The target is a UPF0758 domain-containing protein from Mucilaginibacter, and the sequence shown may be just one of its domains.

Target sequence: MENIKHLPPMERPREKLTQYGAAQLTDEEILAILLGSGTPQVPLGQLCTKLLEQYQLKDLAAMNLAQLCGIKGIGPAKATVLLAAAEYCKRLQPGVYLKDETACYNYLQPLLAPATQLQYVLLLMTADKQLLAFAEMGCMLPTISRVTELALESGARRIVLGRNGWPAFSNMEARCLTDLKNACSALQIICDGMMSVGSEHVKMI

The starting design is a 75-residue minibinder: MSREEQLRVALLSLEEVEERGREFARRSPRGRRIARRQVRTFRRQVERFKREGSGEVFAQIMLAKEIFLEIIARN

This is the structural model for those sequences.
């Protein structure tokens, strides 16, 4: 789509959207509406075509301001529009709910996959088990203070601590879980437990 | 310790948590989020202790204070 101005009205992106709906637009046409204009050197249609030869829409949505501004033809104005559109989409996405042990496993498995090193991950959830965030805790058993700080900061009402490695939990891990449940209870946070995740196992205590 | 003594300690602890919470909240937006949540929860637990008089609730109040003060000291 090299020069939108020379297209019949029904082929221009805004006019096409008005007449036939947004679902009828190509990725190039959607991008053209968002960007609004080309540059003095590059017509809008050509800019959109070149962008999509190199990137998918999802790639553009994942970039930060500096990355977007580094693309030829994308200045601060166009970059802020793309950033705002990406944020708008994120806010409309339904929440991730980890309703049971299986859901926690399915979420944790890609993060903890059969890994070469021990890794702890903390799941931070609302009381109704909507995932707020996760935190990579490192290769060592996290301190009670660090876990509770992250829970308070995030607004979490429910947590799960996961790790890769062996299905059996050490005495140190069991004691940590007991202390963590006590500390969380004092803060009105539910600690559901600790989960070991491997390629052929899941175990939770 | 008697229930009357526990209530006195819990009320003094609430005053300390509120004061230290205000100070922590001024340090950063992160500190404000942590302090607001912790102070609200602490108030609720002290009110629960007034109603129930439970040694378990008192122990939870003291542990919550310890955790909060540790977070403040580390930051």
């Amino acid at each position: 789509m090299e020069n939108i101005k020379h297209l019949p009205p029904m082929e221009r992106p805004r006019e096409k959207l008005t007449q036939y709906g947004a679902a009828q637009l190509t990725d190039e046409e959607i991008l053209a509406i968002l960007l609004g204009s080309g540059t003095p050197q590059v017509p809008l249609g050509q800019l959109c075509t070149k962008l999509l030869e190199q990137y998918q829409l999802k790639d553009l949505a994942a970039m930060n301001l500096a990355q977007l501004c580094g693309i030829k033809g994308i200045g601060p104005a166009k970059a802020t529009v793309l950033l705002a559109a990406a944020e708008y989409c994120k806010r409309l996405q339904p929440g991730v709910y980890l309703k049971d042990e299986t859901a926690c496993y399915n979420y944790l498995q890609p993060l903890l996959a059969p890994a070469t090193q021990l890794q702890y991950v903390l799941l931070l959830m609302t009381a109704d088990k909507q995932l707020l965030a996760f935190a990579e805790m490192g290769c060592m058993l996290p301190t009670i203070s660090r876990v509770t700080e992250l829970a308070l900061e995030s607004g979490a009402r429910r947590i799960v601590l996961g790790r890769n490695g062996w299905p059996a939990f050490s005495n140190m891990e069991a004691r940590c879980l007991t202390d963590l449940k006590n500390a969380c209870s004092a803060l009105q946070i539910i600690c559901d437990g600790m989960m070991s995740v491997g390629s052929e196992h899941v175990k939770m205590i | 310790m008697s229930r009357e003594e526990q209530l006195r300690v819990a009320l003094l602890s609430l005053e300390e948590v509120e004061e230290r919470g205000r100070e922590f909240a001024r340090r950063s937006p992160r500190g404000r989020r942590i302090a607001r949540r912790q102070v609200r929860t602490f108030r609720r637990q002290v009110e629960r202790f007034k109603r129930e008089g439970s040694g378990e609730v008192f122990a939870q109040i003291m542990l919550a204070k310890e955790i909060f003060l540790e977070i403040i000291a580390r930051n």

The site on the target includes a helical stretch from I144 to E153, mixing nonpolar and charged side chains, a second stretch from N182 to Q188, and a neighbouring patch from L52 to Q56. The binder faces it with helices 2 and 3. All structures and binding effects described here are computed, and none is measured. Every substitution is in the binder, and each design is compared with the current lead, the best design up to that point.

Problem: What does R37→N in helix 2 do to the starting design?

Solution: The modelled interaction gets stronger, and this becomes the current lead. R37 hydrogen-bonds to the backbone of target A151 and A156 but lies near the target's positively charged R157. The shorter, neutral asparagine bonds to the backbone of target L152 instead, while binder T41, R44 and Q45 gain contacts around target L187 and Q188. Relief of charge repulsion may contribute.

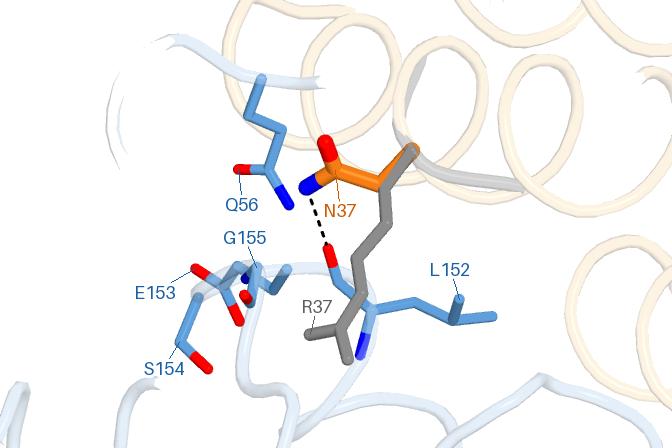
R37→N near target L152, E153 and G155, with the old side chain gray, the new one orange and target residues blue. In every panel, a dashed line is a polar contact in that particular model; the description keeps to bonds found in a majority of the models.

Problem: What happens with R44→N in helix 2 and A64→L in helix 3?

Solution: The design is predicted to bind better, so both carry forward. N44 keeps the hydrogen bond to the target's Q54 backbone and removes another positive charge near target R157. L64 extends alanine's contact with target A186 to L187, plausibly improving nonpolar packing. Either substitution could be responsible.

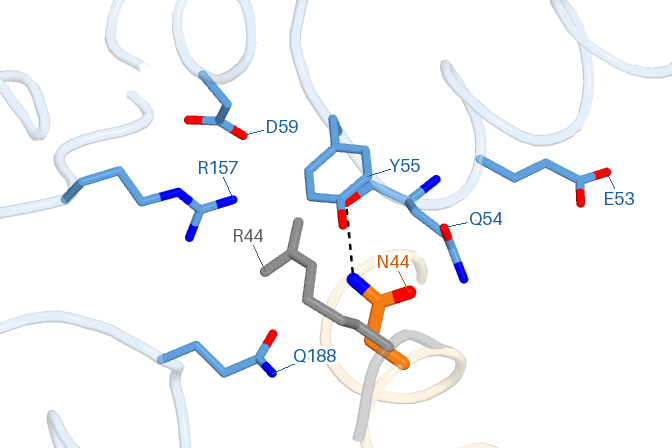
R44→N with target Q54, Y55, R157 and Q188.

Problem: How does L69→F in helix 3 fare?

Solution: Predicted binding is essentially unchanged, and the current lead stays. Neither side chain makes lasting contact with the target.

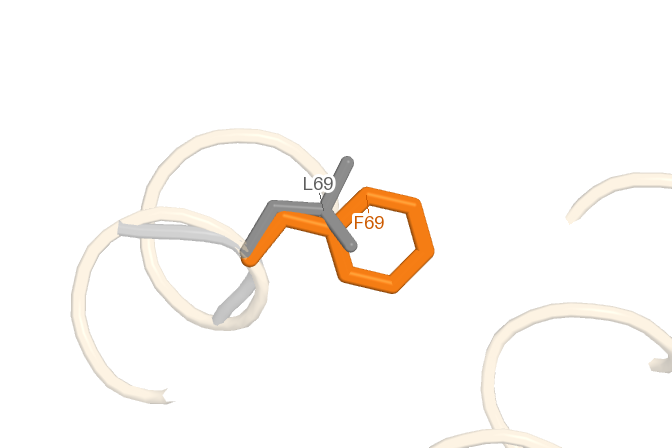
L69→F, with no target residue near enough to draw.

Problem: What is the effect of Q60→W in helix 3?

Solution: It is expected to hurt badly and is dropped. Q60 hydrogen-bonds to target S185 and rests against A186. With tryptophan, no reliable binding arrangement emerges, perhaps because the large ring does not fit.

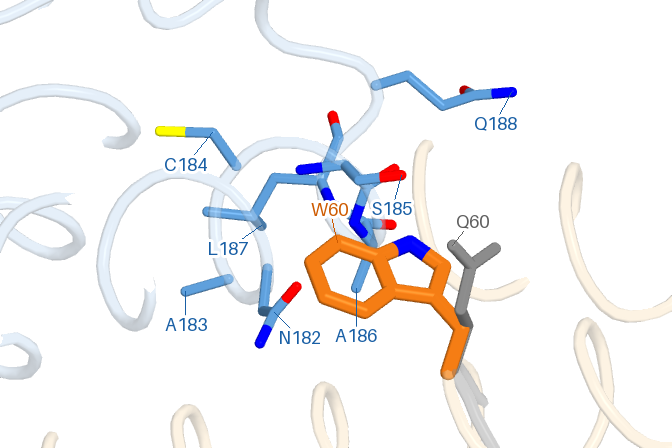
Q60→W overlaid on the earlier pose, beside target S185 and A186.

Problem: What follows from R40→Q in helix 2 with E70→D in helix 3?

Solution: The modelled interaction gets much weaker, so neither is kept. Q40 loses arginine's hydrogen bond to the target's L52 backbone and its packing along E53 to Q56. D70 stays with target S145, through a hydrogen bond. These contacts do not establish why the drop is so large.

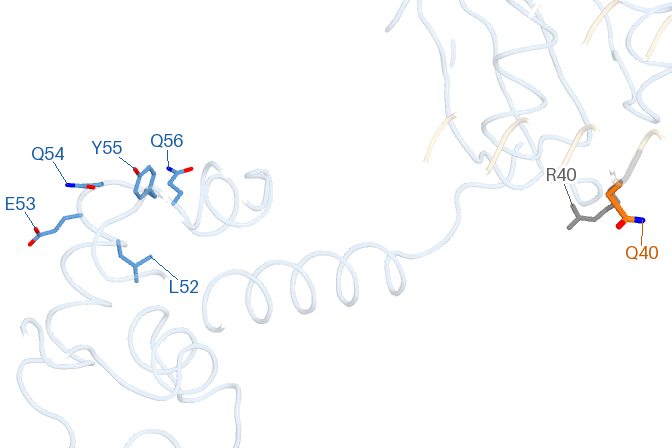
R40→Q beside target L52 to Q56.

Problem: How does the binder respond to Q38→M in helix 2 and I67→L in helix 3?

Solution: Predicted binding improves, and both join the current lead. Methionine meets target L152 as glutamine does, but offers that leucine a less polar partner. L67 keeps target T148 and trades A183 for I144 and S145, while binder I71 also reaches T148. Better nonpolar fit is plausible, though the credit cannot be divided.

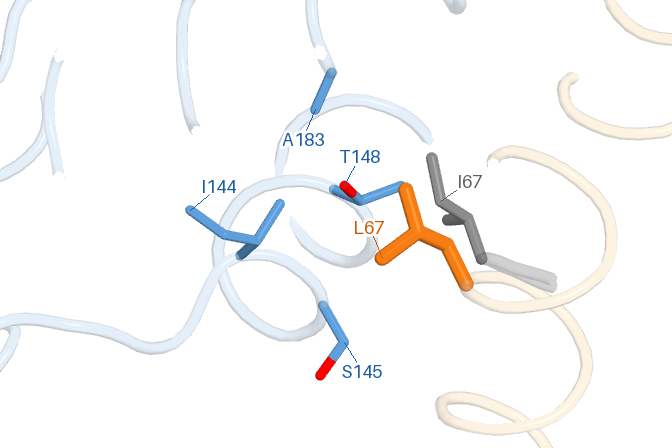
I67→L among target I144, S145, T148 and A183.

Problem: What do R40→E and Q60→L do together?

Solution: The modelled interaction is about as strong as before, and neither is adopted. E40 lets go of target L52 to Y55. L60 loses the hydrogen bond to target S185 but lies against S185 and A186. New bonds from binder R33 and Q45 to the target's backbone may compensate.

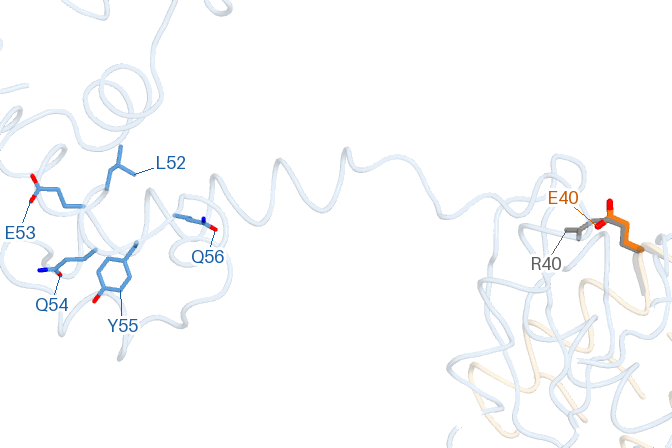
R40→E beside target L52 to Q56.

Problem: What comes of R30→V in helix 2 with E70→Q?

Solution: This design is predicted to bind far worse and is set aside. In the current lead, R30 forms salt bridges with target E149 and E153, and E70 hydrogen-bonds to target S145. The variant has no dependable pose. Valine cannot pair with those acids, a likely cause, though E70→Q may contribute.

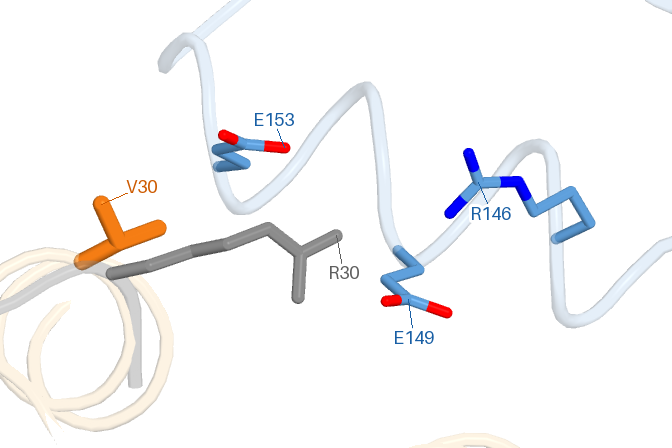
R30→V overlaid on the earlier pose, near target R146, E149 and E153.

Problem: How does R40→A fare alongside R74→M in helix 3?

Solution: Predicted binding holds level, leaving the current lead in place. A40 no longer reaches the target. M74 still touches target S145 but gives up arginine's hydrogen bonds there and its salt bridge with E149. Exposed polar contacts compete with water, which may explain their small net value.

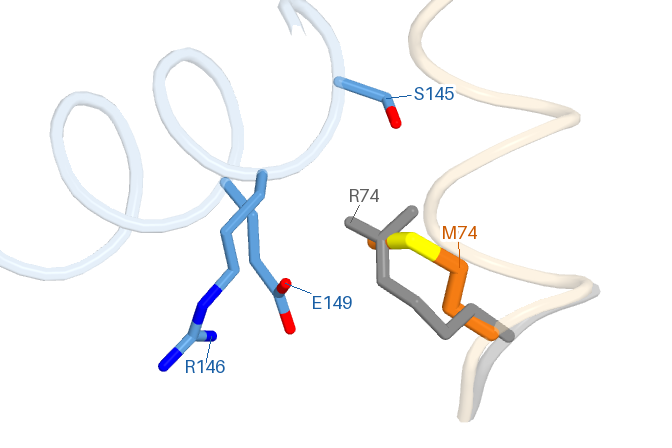
R74→M near target S145, R146 and E149.

Problem: What if the same positions take R40→Y and R74→H?

Solution: The computed outcome matches the current lead, which is retained. Y40 finds no stable partner, and H74 only grazes target S145. Both arginines appear replaceable in this design.

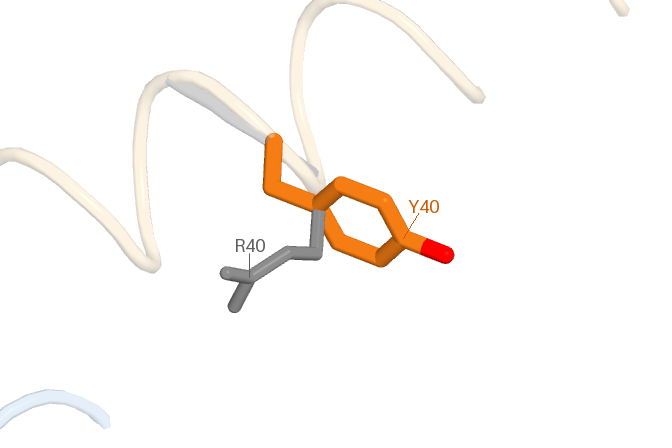
R40→Y with the old binder overlaid on the new pose and no target residue near enough to draw.

Problem: What results from R36→N in helix 2 with E70→D?

Solution: The pair is expected neither to help nor to hurt, and is not kept. N36 loses only a glancing contact with target D27, and D70 preserves the hydrogen bond to target S145. Aspartate is tolerated here, so the earlier drop with R40→Q may depend on that combination or that earlier lead.

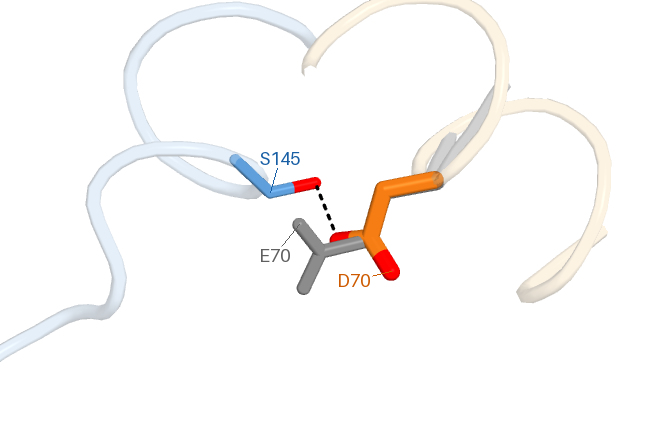
E70→D beside target S145.

Problem: What is the result of R36→V with L67→A?

Solution: The modelled interaction gets weaker, and both are discarded. V36 misses target D27, while A67 is too short to keep leucine's packing against target I144, S145 and T148. Since position 36 has already lost its contact without apparent cost, the gap at 67 is the likelier cause.

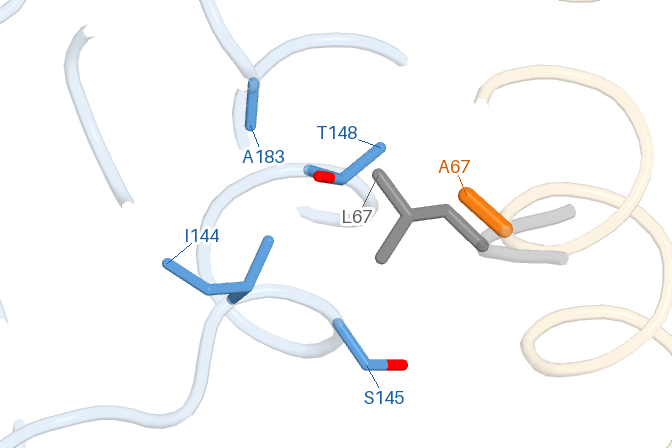
L67→A with target I144, S145, T148 and A183.

Problem: How does R33→M in helix 2 do with E70→D?

Solution: Predicted binding scarcely moves, so the current lead stands. Methionine replaces the salt bridge to target E153 with simple packing, and D70 bonds to target S145. Binder R30 remains available to pair with E153, which may cushion the loss.

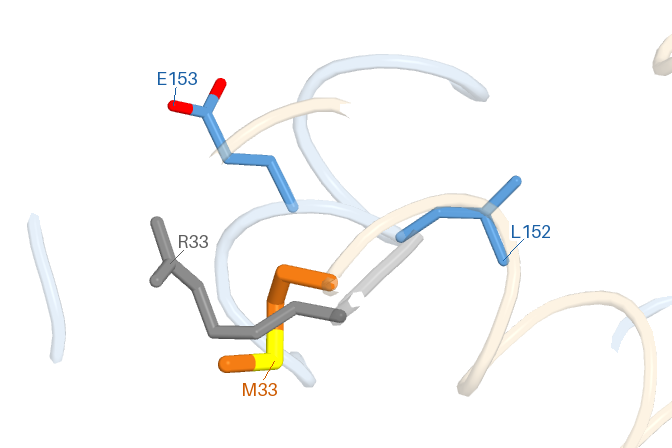
R33→M near target L152 and E153.

Problem: What does N44→Q change?

Solution: It makes no clear difference to modelled binding and is not carried forward. In the current lead, N44 only brushes target Q188. The longer glutamine hydrogen-bonds to the target's Q54 backbone, but an added bond does not guarantee a gain.

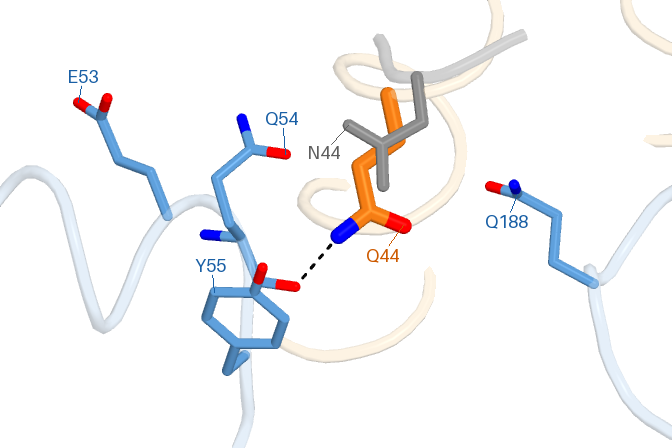
N44→Q with target Q54, Y55 and Q188.

Problem: What happens with L64→Q and L67→F?

Solution: Predicted binding falls sharply, and the pair is rejected. L64 normally sits against target A186 and L187, and L67 against I144, S145 and T148, but the variant cannot be placed with confidence. A polar amide on a nonpolar patch, an oversized ring, or both could be responsible.

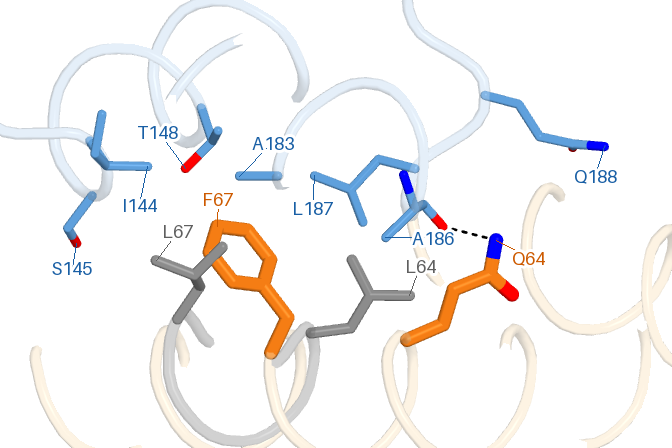
L64→Q and L67→F among target I144, T148, A186 and L187.

Problem: How do Q60→Y and L64→Y fare together?

Solution: They are expected to hurt severely, and neither is retained. Q60 and L64 both lean on target A186, and with the tyrosines no convincing complex forms. As with Q60→W, crowding by aromatic rings is a reasonable inference.

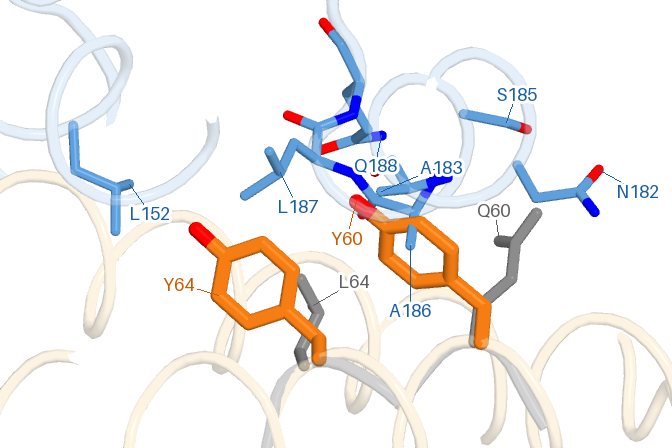
Q60→Y and L64→Y overlaid on the earlier pose, near target S185, A186 and L187.

Problem: What is the effect of R74→W?

Solution: The modelled interaction stays about the same, as does the current lead. Tryptophan keeps none of arginine's contacts with target S145 and E149, while binder Q45 gains a hydrogen bond to target Q188. This position near the end of helix 3 appears permissive.

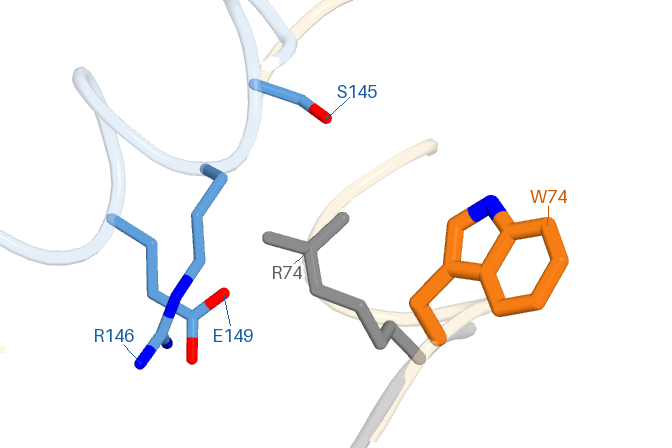
R74→W near target S145, R146 and E149.

The best design overall carries R37→N, Q38→M, R44→N, A64→L and I67→L. It has a confidently modelled interface and is predicted to bind far better than the start.

Final sequence: MSREEQLRVALLSLEEVEERGREFARRSPRGRRIARNMVRTFRNQVERFKREGSGEVFAQIMLLKELFLEIIARN

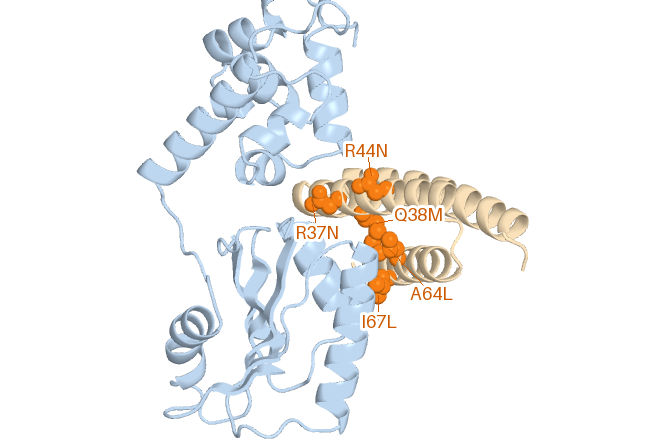
The final complex, with the target pale blue, the binder pale orange and side chains that differ from the start as orange spheres.

For this target, the predictions favor medium-sized nonpolar side chains at the heart of the interface: binder L64 against target A186 and L187, L67 against I144, S145 and T148, and I34 and M38 against L152. They also favor neutral amides over arginine at binder 37 and 44, near target R157, and keeping binder R30 opposite target E149 and E153. Binder 60 accepts glutamine or leucine beside target S185 and A186, and binder 70 accepts either acid beside S145 in the final design. Positions 33, 36, 40, 69 and 74 look more forgiving, despite the poor result for R40→Q with E70→D.

The predictions argue against aromatic rings at binder 60, 64 and 67, glutamine at 64, alanine at 67, and R30→V with E70→Q. Only Q60→W is tested alone among these, so the other warnings rest on paired substitutions.